The binder covers a largely helical patch on a TusA-related sulfurtransferase from Eubacteriales. Two helices, bordered by loops and strands, present a mixture of exposed aromatic rings and charged side chains.

Target sequence: MIQRRMTLDHPIGLHDVRKVVERIKNIGEGEELVIQMSSQDSFRAEGIFSVLDKKDYQWTAKGGHDGNDYYIVARKR

Starting antibody Fv: VH: EVQLVQSGAEVKKPGDSLKISCKGSGYTFTTPNIGWVRQKPGKGLEWMGIIAPAFTVTRYSPSSLGQVSISVDKSISTAYLQWSSLKASDTAMYYCARRIAQTEFTEPSYAFAYWGQGTLVTVSS VL: QSVLTQPPSVSAAPGQKVTISCSGSNSNIGKNGVSWYQQLPETAPKLLIYENNQRPSGIPDRFSGSKSGTSATLGITGLQTGDEADYYCGTHDASTKEDVFGTGTKVTVL

This is the structural model for those sequences.
């Protein structure tokens, strides 16, 4: 599994949702996208989850062990 | 259609434990945040807290912190509000509420577009 | 605990217009969109307005919203007996990271 990475700057907004939409176009079979974000945005990621679902990507969400960063890991379903 | 269906009314005594539920349907449960709002008799709406099911992260109002627990069971698309020891002052209507849908074409919004029917909790001796 | 201030009550005759003010702060109304909720007697709240002036599908255009600085206003024109309800503003406070509701306004149709 090849990991591709991107980082979203706090605060997450519509611009970031659109970045994710453009980025996942380049994520194919055998690859996954790791989206890093601030834990301060843990309640602001709804649009990202919605576009991943709409574009038929499976995803999981997880926090970093130090509590500073959160991650969304997405791959083509 | 999006629906939030809450558990039925409860009549309890001070000191009782209680867990009330809010089952979501018609959408991907883990995507949006779910809040809890209480309304004491004759009073206004009071935000109690919110959960992001995807991260299993909660945020509480100062008055709710340490007094109540918000949780989810993702496998059955259900959010919970739970007390370990009820007080008479917990007598209220409790609503769960879900954020308005967000898309790649709309700015984020904190509005609550979907509401459960409410769970009346009466705590009396 | 943050709270948004609303008048306790307003009233008018059928067909008239009422307005409901909602006063907050730079950290809540000044930073985030305002929503308005109608609560008919013994029912759950219903979203009327979000993001200051947007109506969800099914809300008639006689309900309108606006925001200026740290204050917001709900307008109801063509007042009907079915509009007799409690009305709440709501927003997010960026400083406390809490959702916050207004104190509520009872609309009475005379």
């Amino acid at each position: 599994m090849i990991q591709r990475r991107m980082t979203l700057d706090h605060p997450i907004g519509l611009h970031d949702v659109r970045k994710v939409v453009e980025r996942i176009k380049n994520i194919g079979e055998g690859e996954e996208l790791v989206i890093q974000m601030s834990s301060q945005d843990s309640f602001r990621a709804e649009g990202i989850f919605s576009v991943l679902d709409k574009k038929d990507y499976q995803w999981t969400a997880k926090g970093g062990h130090d509590g500073n960063d959160y991650y969304i890991v997405a791959r083509k379903r | 259609e999006v629906q939030l269906v809450q558990s039925g009314a409860e009549v309890k005594k001070p000191g009782d434990s209680l867990k009330i539920s809010c089952k979501g349907s018609g959408y991907t449960f883990t995507t949006p945040n779910i809040g809890w709002v209480r309304q004491k008799p004759g009073k206004g709406l009071e935000w109690m807290g919110i959960i992001a099911p995807a991260f299993t992260v909660t945020r509480y109002s100062p008055s709710s912190l340490g007094q109540v627990s918000i949780s989810v069971d993702k496998s059955i698309s259900t959010a919970y509000l739970q007390w370990s020891s009820l007080k008479a002052s917990d007598t209220a209507m409790y609503y769960c509420a879900r954020r308005i849908a967000q898309t790649e074409f709309t700015e984020p919004s904190y509005a609550f577009a979907y509401w459960g029917q409410g769970t009346l909790v009466t705590v009396s001796s | 605990q943050s709270v948004l201030t609303q008048p306790p009550s307003v009233s008018a005759a059928p067909g008239q217009k009422v307005t409901i003010s909602c006063s907050g702060s730079n950290s809540n109304i000044g930073k985030n969109g305002v929503s308005w909720y109608q609560q008919l007697p013994e029912t759950a709240p219903k979203l009327l307005i979000y993001e200051n002036n947007q109506r969800p599908s099914g809300i008639p255009d006689r309900f309108s919203g606006s925001k200026s600085g740290t204050s917001a206003t709900l307008g109801i024109t063509g007042l009907q007996t079915g509009d007799e309800a409690d009305y709440y503003c709501g927003t997010h406070d960026a400083s406390t990271k809490e959702d916050v509701f207004g104190t509520g306004t009872k609309v009475t149709v005379l």

Binder residues carry the prefix H: (heavy chain) or L: (light chain), and target residues have none. Numbering is sequential along each chain. All structures and outcomes here were computed, so they describe modelled binding and were not measured.

At the start, the heavy chain made the contacts. CDR-H1 lay along the helix bearing Glu46, Phe49 and Asp53, CDR-H2 gathered around Phe43 and the nearby strands, and CDR-H3 reached toward Leu14 and Arg18. Each design was made from, and compared with, the best sequence so far, called the parent sequence.

## Design 1

H:Asn33→Phe + H:Thr106→Ser ranked far worse than the starting sequence. H:Asn33 had hydrogen-bonded to Glu46 and the backbone of Phe43. Phenylalanine rested against both residues but made none of those bonds, while H:106 only grazed Leu14 before and after. The lost bonds were a plausible cause, although two mutations came together and several CDR-H3 contacts also shifted.

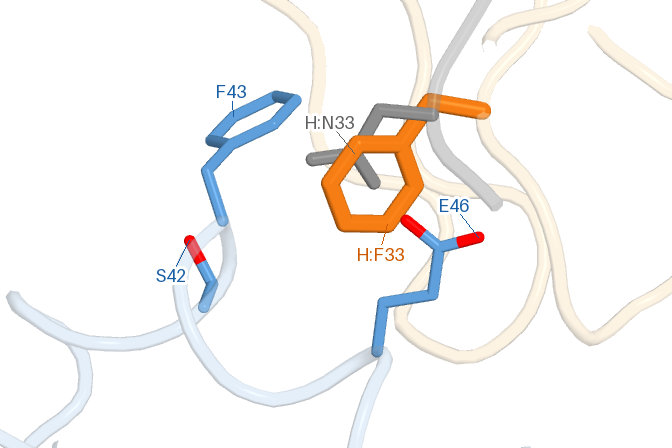
H:Asn33→Phe beside Phe43 and Glu46, with the old side chain gray, the new one orange and target residues blue. Here and below, any dashes link polar atoms that lie close in one sampled model; only those that persist from model to model count as bonds in the text.

## Design 2

With H:Thr28→Arg + H:Tyr110→Asn, predicted affinity rose. H:Thr28 had simply leaned on Asp53, whereas the longer, positively charged arginine formed a salt bridge with it and reached Trp59. H:Asn110 gave up the tyrosine's hydrogen bond to Arg44 and found no lasting partner. The new charge pair may have outweighed that loss, but neither mutation was tested alone. Both were carried into the new parent sequence.

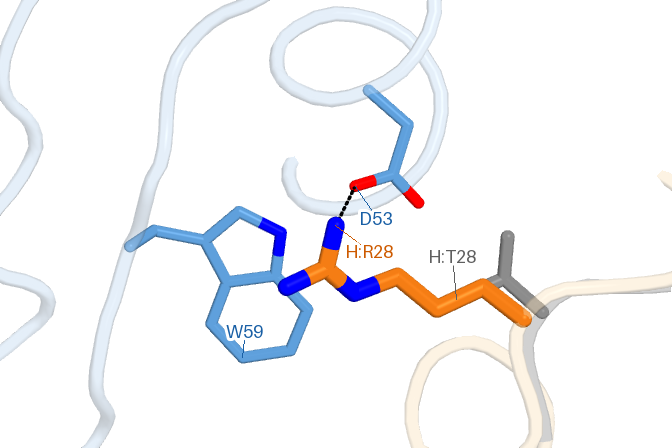
H:Thr28→Arg with target residues Asp53 and Trp59.

## Design 3

H:Thr31→Glu + H:Asn33→Leu was expected to hurt badly. In the parent sequence, H:Thr31 hydrogen-bonded to Asp53, and H:Asn33 to Phe43 and Glu46. The variant could not be placed reliably on the target, so its contacts were unknown. Chemically, glutamate could repel Asp53, and a leucine side chain cannot form hydrogen bonds.

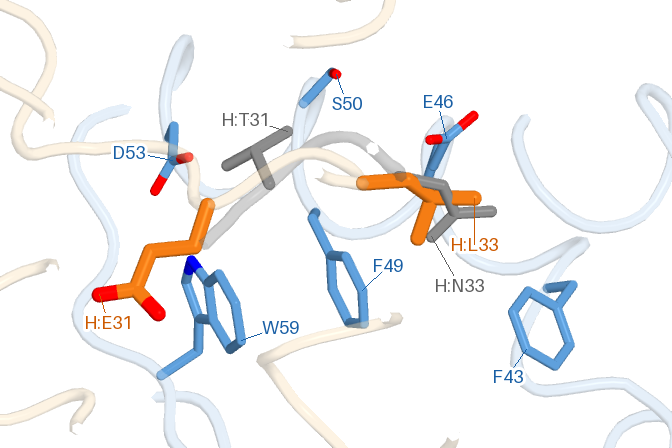
H:Thr31→Glu + H:Asn33→Leu near Phe43, Glu46, Phe49 and Asp53.

## Design 4

Predicted affinity fell sharply for H:Phe55→Tyr + H:Glu104→Arg. H:Phe55 had nestled among Met37, Ser42, Ala45, Phe49, Ala61 and Tyr70, while H:Glu104 had contacted Arg18 and Val21. No trustworthy arrangement of the complex emerged. An added hydroxyl might crowd that largely nonpolar pocket, and arginine might be unwelcome near Arg18, but the two effects could not be separated.

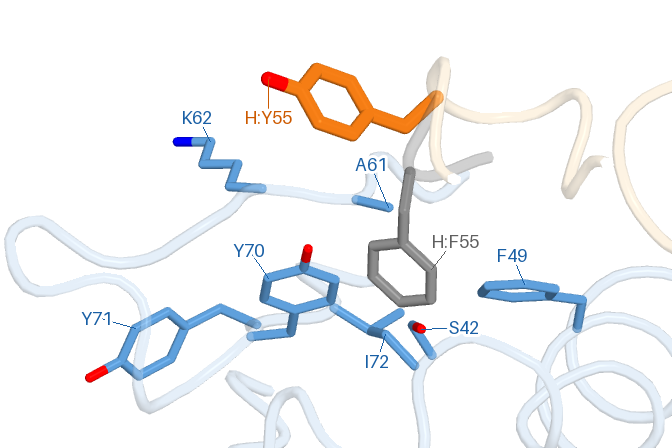
H:Phe55→Tyr, overlaid on the parent sequence's pose, among Ser42, Phe49, Ala61 and Tyr70.

## Design 5

The single mutation H:Glu104→Ser ranked worse. Glutamate had lain against Val21 while its backbone hydrogen-bonded to Arg18. Serine kept neither contact and only brushed Leu14. Since serine has the same backbone atoms, the lost bond suggested that the longer, acidic side chain had helped to position this part of the loop.

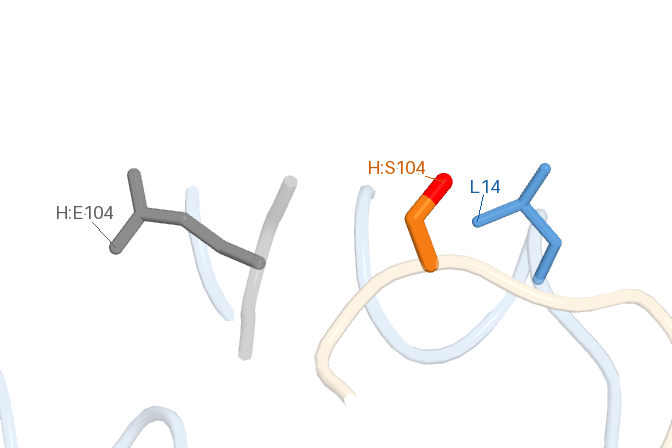
H:Glu104→Ser near Leu14, with the earlier binder overlaid on the new pose.

## Design 6

H:Arg59→Tyr left predicted affinity about the same. Both side chains rested against Phe43, which can apparently be covered by either an arginine or a tyrosine ring. H:Gln102 also gained a contact with Glu46, without evident benefit, and the parent sequence kept its arginine.

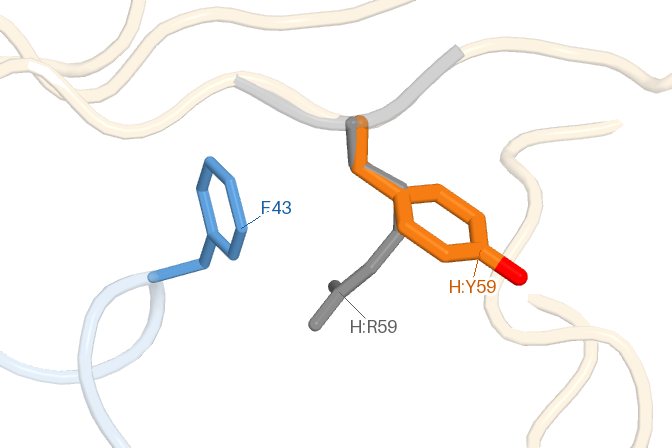
H:Arg59→Tyr next to the target's Phe43.

## Design 7

Shortening a side chain with H:Glu107→Asp lowered predicted affinity. Glutamate had pressed against Leu14, but aspartate, one methylene shorter, scarcely reached it. The charge was unchanged, so length was the likely issue. Even a charged residue can offer its carbon chain to a hydrophobic neighbour.

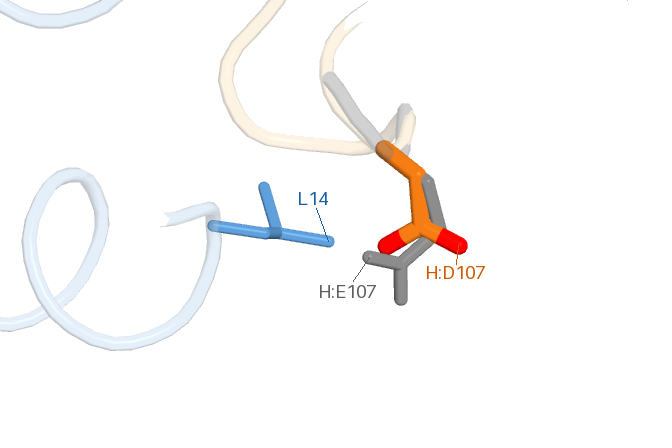
H:Glu107→Asp beside the target's Leu14.

## Design 8

H:Val57→Phe ranked worse than the parent sequence. The ring retained valine's contacts with Phe43 and Tyr70 and added Ser42. Elsewhere, however, H:Asn33 lost its hydrogen bonds to Glu46, and H:Thr31 lost touch with Ser50. Extra bulk in CDR-H2 seemed to have unsettled CDR-H1, at a cost greater than the local gain.

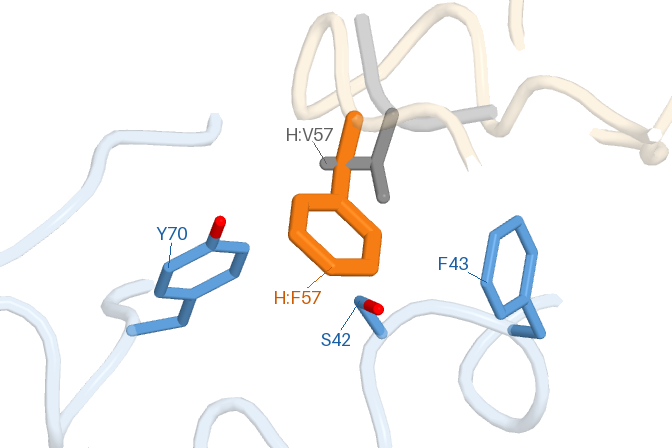
H:Val57→Phe with Ser42, Phe43 and Tyr70.

## Design 9

Tried alone, H:Asn33→Phe produced a large fall in predicted affinity. As in Design 1, the ring touched Phe43 and Glu46 without hydrogen-bonding to them, and H:Arg99 lost its contact with Glu46. This mutation was therefore damaging even without the change at H:106, probably because nonpolar contact could not replace the asparagine's bonds.

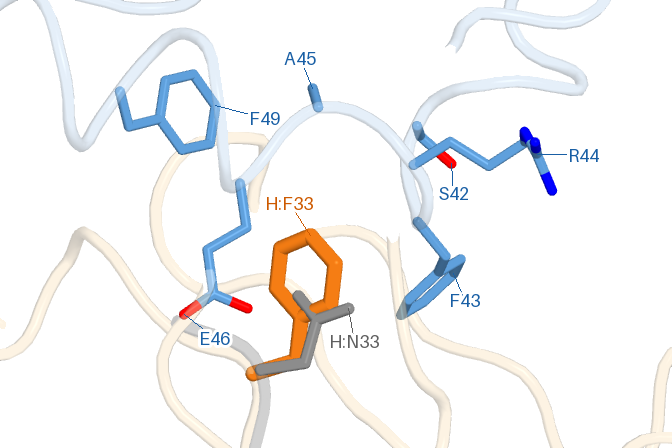
H:Asn33→Phe amid Phe43, Arg44, Ala45, Glu46 and Phe49.

## Design 10

The pair H:Ile50→His + H:Phe105→Ile ranked far worse. H:Ile50 had been one of the side chains surrounding Phe43, whereas H:Phe105 had only skimmed Leu14, Arg18 and Lys54. The variant's placement was too uncertain to read new contacts. A more polar histidine may have suited Phe43 poorly, but either mutation could have contributed.

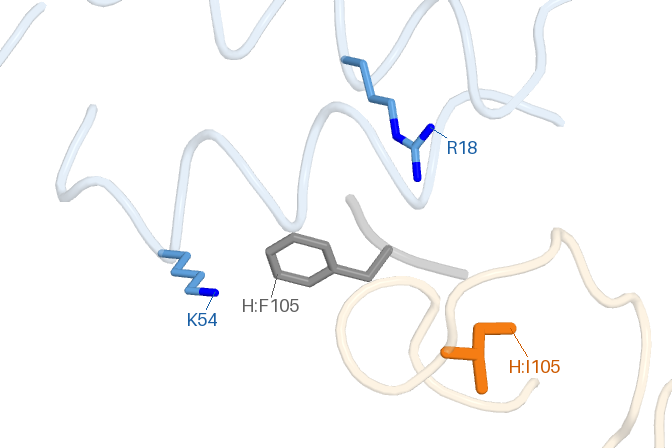
H:Phe105→Ile, overlaid on the parent sequence's pose, near Arg18 and Lys54.

## Design 11

For H:Thr31→Glu + H:Pro108→Ile, predicted affinity dropped steeply. H:Glu31 stayed against Phe49 but lost Ser50, and it replaced threonine's hydrogen bond to Asp53 with a negative charge close to that acid. H:Ile108 lost proline's contact with Gly13 and only lightly met Ile12 and Arg44. Charge repulsion was a reasonable suspect, though this design alone could not establish it.

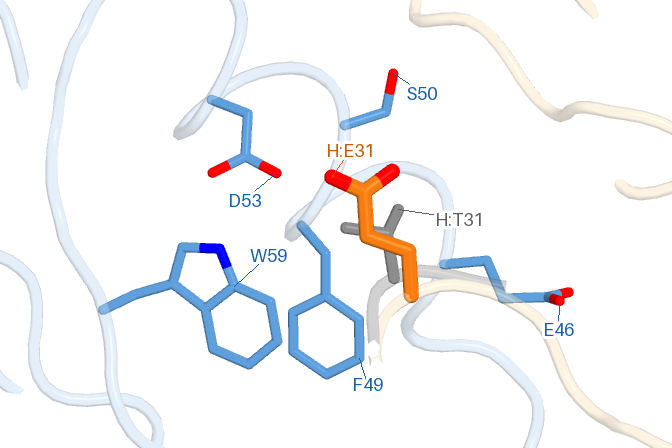
H:Thr31→Glu with Phe49, Ser50 and Asp53.

## Design 12

H:Thr103→Gly + H:Phe105→Ile was expected to hurt binding. Both positions made only glancing contacts before and after, but their neighbours changed: H:Gln102 left Gly47, and H:Glu104 lost its backbone hydrogen bond to Arg18. The original residues may have supported the shape of CDR-H3, which a flexible glycine or the removal of a ring could disturb.

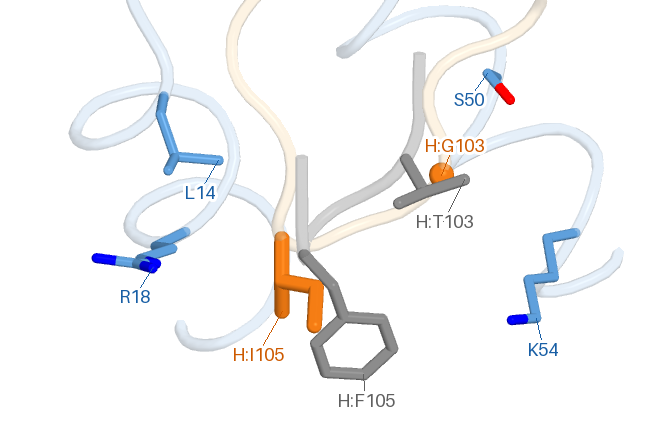
H:Thr103→Gly + H:Phe105→Ile near Leu14, Arg18, Ser50 and Lys54.

## Design 13

On its own, H:Phe55→Ile ranked far worse. Isoleucine still met Ser42, Ala61 and Tyr70 but no longer reached Met37, Ala45 or Phe49. H:Asn33 also lost its hold on Glu46. Hydrophobicity alone was apparently insufficient, and the pocket seemed to need the length and flat shape of the phenyl ring.

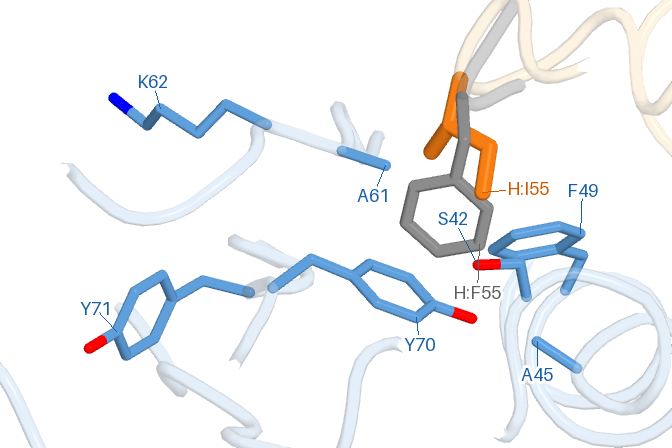
H:Phe55→Ile among Ser42, Ala45, Phe49, Ala61 and Tyr70.

## Design 14

H:Pro108→Ile, now by itself, raised predicted affinity and joined the parent sequence. Proline had contacted only Gly13, while isoleucine lay against Ile12, Gly13 and Arg44, and H:Gln102 gained a contact with Glu46. Broader coverage of the target's loops probably helped. Design 11 differed from this one only by H:Thr31→Glu, which identified that mutation as the harmful member of the earlier pair.

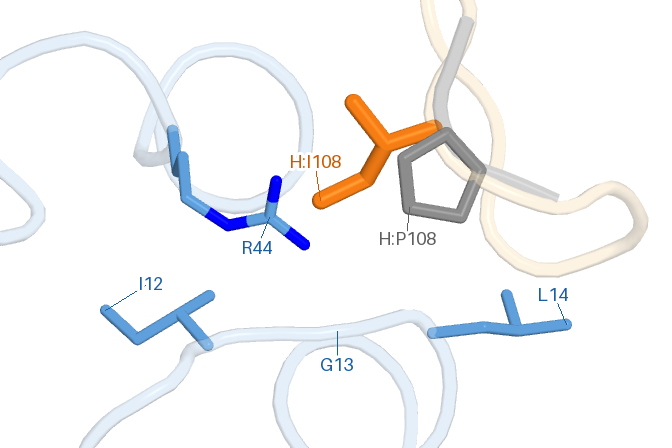
H:Pro108→Ile beside Ile12, Gly13, Leu14 and Arg44.

## Design 15

H:Ala52→Leu + H:Gln102→Pro ranked far below the updated parent sequence. H:Ala52 had sat against Phe43, and H:Gln102 against Glu46 and Gly47. With no dependable model of the new complex, any explanation remained tentative. Leucine may have been too large for the space, or proline may have bent CDR-H3 unfavourably.

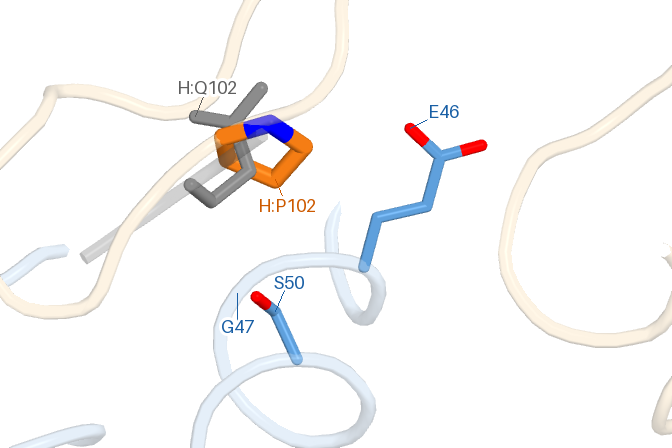
H:Gln102→Pro near Glu46, Gly47 and Ser50.

## Design 16

Combining H:Thr31→Met + H:Arg59→Trp cut predicted affinity greatly. Methionine kept the contacts with Phe49 and Ser50 and added the target's Trp59, but lost the hydrogen bond to Asp53. The binder's new H:Trp59 touched Phe43, as arginine had. Loss of the Asp53 bond echoed Design 11, although a cost from the bulky tryptophan could not be excluded.

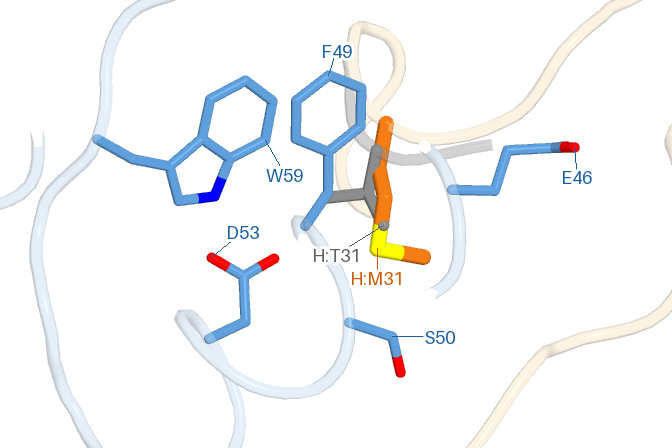
H:Thr31→Met with the target's Phe49, Ser50, Asp53 and Trp59.

## Design 17

H:Ala54→Tyr was expected to hurt severely. Alanine's methyl group had fitted against Phe49 and Trp59, and the variant had no well-defined position on the target. Most likely there was too little room beside those two rings for a third.

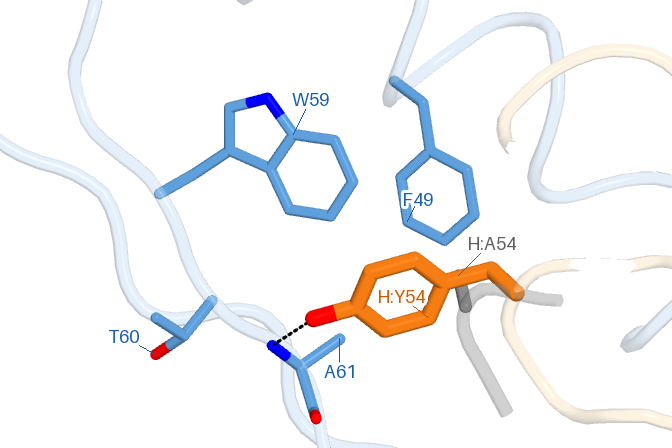
H:Ala54→Tyr beside Phe49, Trp59, Thr60 and Ala61.

## Design 18

H:Arg28→Lys + H:Pro32→His ranked better, and both mutations were kept. Lysine preserved the salt bridge to Asp53 and the contact with Trp59, and it remained near the like-charged Arg77. It lacked a hydrogen bond that arginine had made to the Trp59 backbone in the parent sequence. H:His32 only grazed Glu46 and Ser50, where proline had grazed Glu46, and H:Ile108 lost its contact with Arg44. These contacts did not explain the improvement.

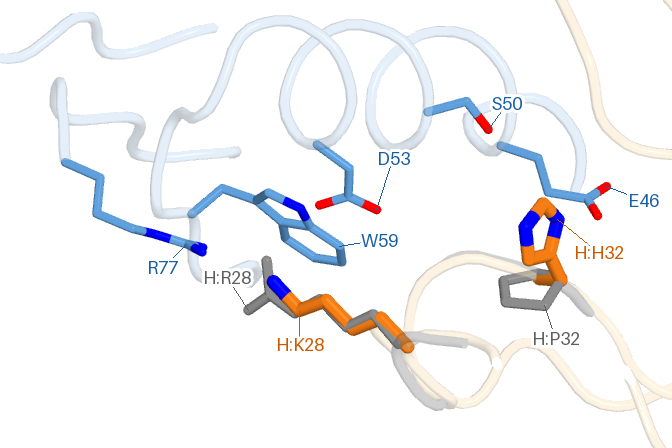
H:Arg28→Lys + H:Pro32→His with Glu46, Ser50, Asp53, Trp59 and Arg77.

## The resulting binder and its interface

Design 18 was the best overall and ranked far better than the start, with a confidently predicted interface. Relative to the starting sequence, it carried H:Thr28→Lys + H:Pro32→His + H:Pro108→Ile + H:Tyr110→Asn.

Final sequence: VH: EVQLVQSGAEVKKPGDSLKISCKGSGYKFTTHNIGWVRQKPGKGLEWMGIIAPAFTVTRYSPSSLGQVSISVDKSISTAYLQWSSLKASDTAMYYCARRIAQTEFTEISNAFAYWGQGTLVTVSS VL: QSVLTQPPSVSAAPGQKVTISCSGSNSNIGKNGVSWYQQLPETAPKLLIYENNQRPSGIPDRFSGSKSGTSATLGITGLQTGDEADYYCGTHDASTKEDVFGTGTKVTVL

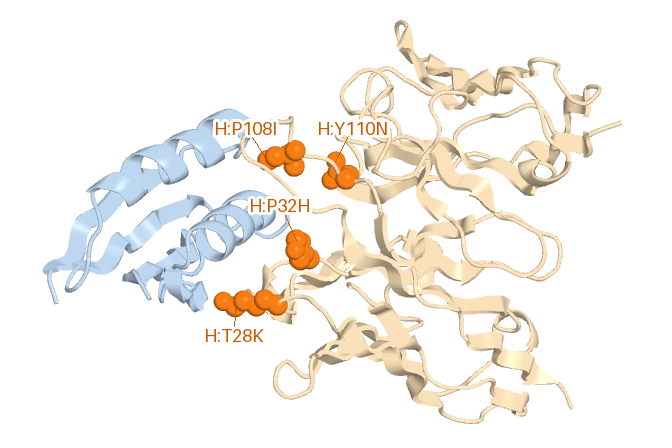
The whole final complex, with the target pale blue, the binder pale orange and side chains that differ from the start as orange spheres.

Along the helix bearing Glu46 and Asp53, the predictions favoured well-placed polar partners: asparagine at H:33 for Glu46 and the Phe43 backbone, and threonine at H:31 for Asp53. The higher-ranking designs also offered Asp53 a lysine or arginine at H:28, though that contribution was never isolated.

In CDR-H2, they favoured a close nonpolar fit, with phenylalanine at H:55 filling the pocket beside Phe49, alanine at H:54 and valine at H:57. H:Ile50 and H:Ala52 helped to enclose Phe43, and H:59 accepted either arginine or tyrosine. In CDR-H3, they favoured side chains with enough reach: glutamate at H:104, which formed a salt bridge with Lys54 in the final model, glutamate at H:107 against Leu14, and isoleucine at H:108 over Ile12 and Gly13.

The predictions argued against an acid at H:31, nonpolar replacements for the hydrogen-bonding residues of CDR-H1, large rings at H:54 or H:57, removal of the ring at H:55, and shorter side chains at H:104 or H:107.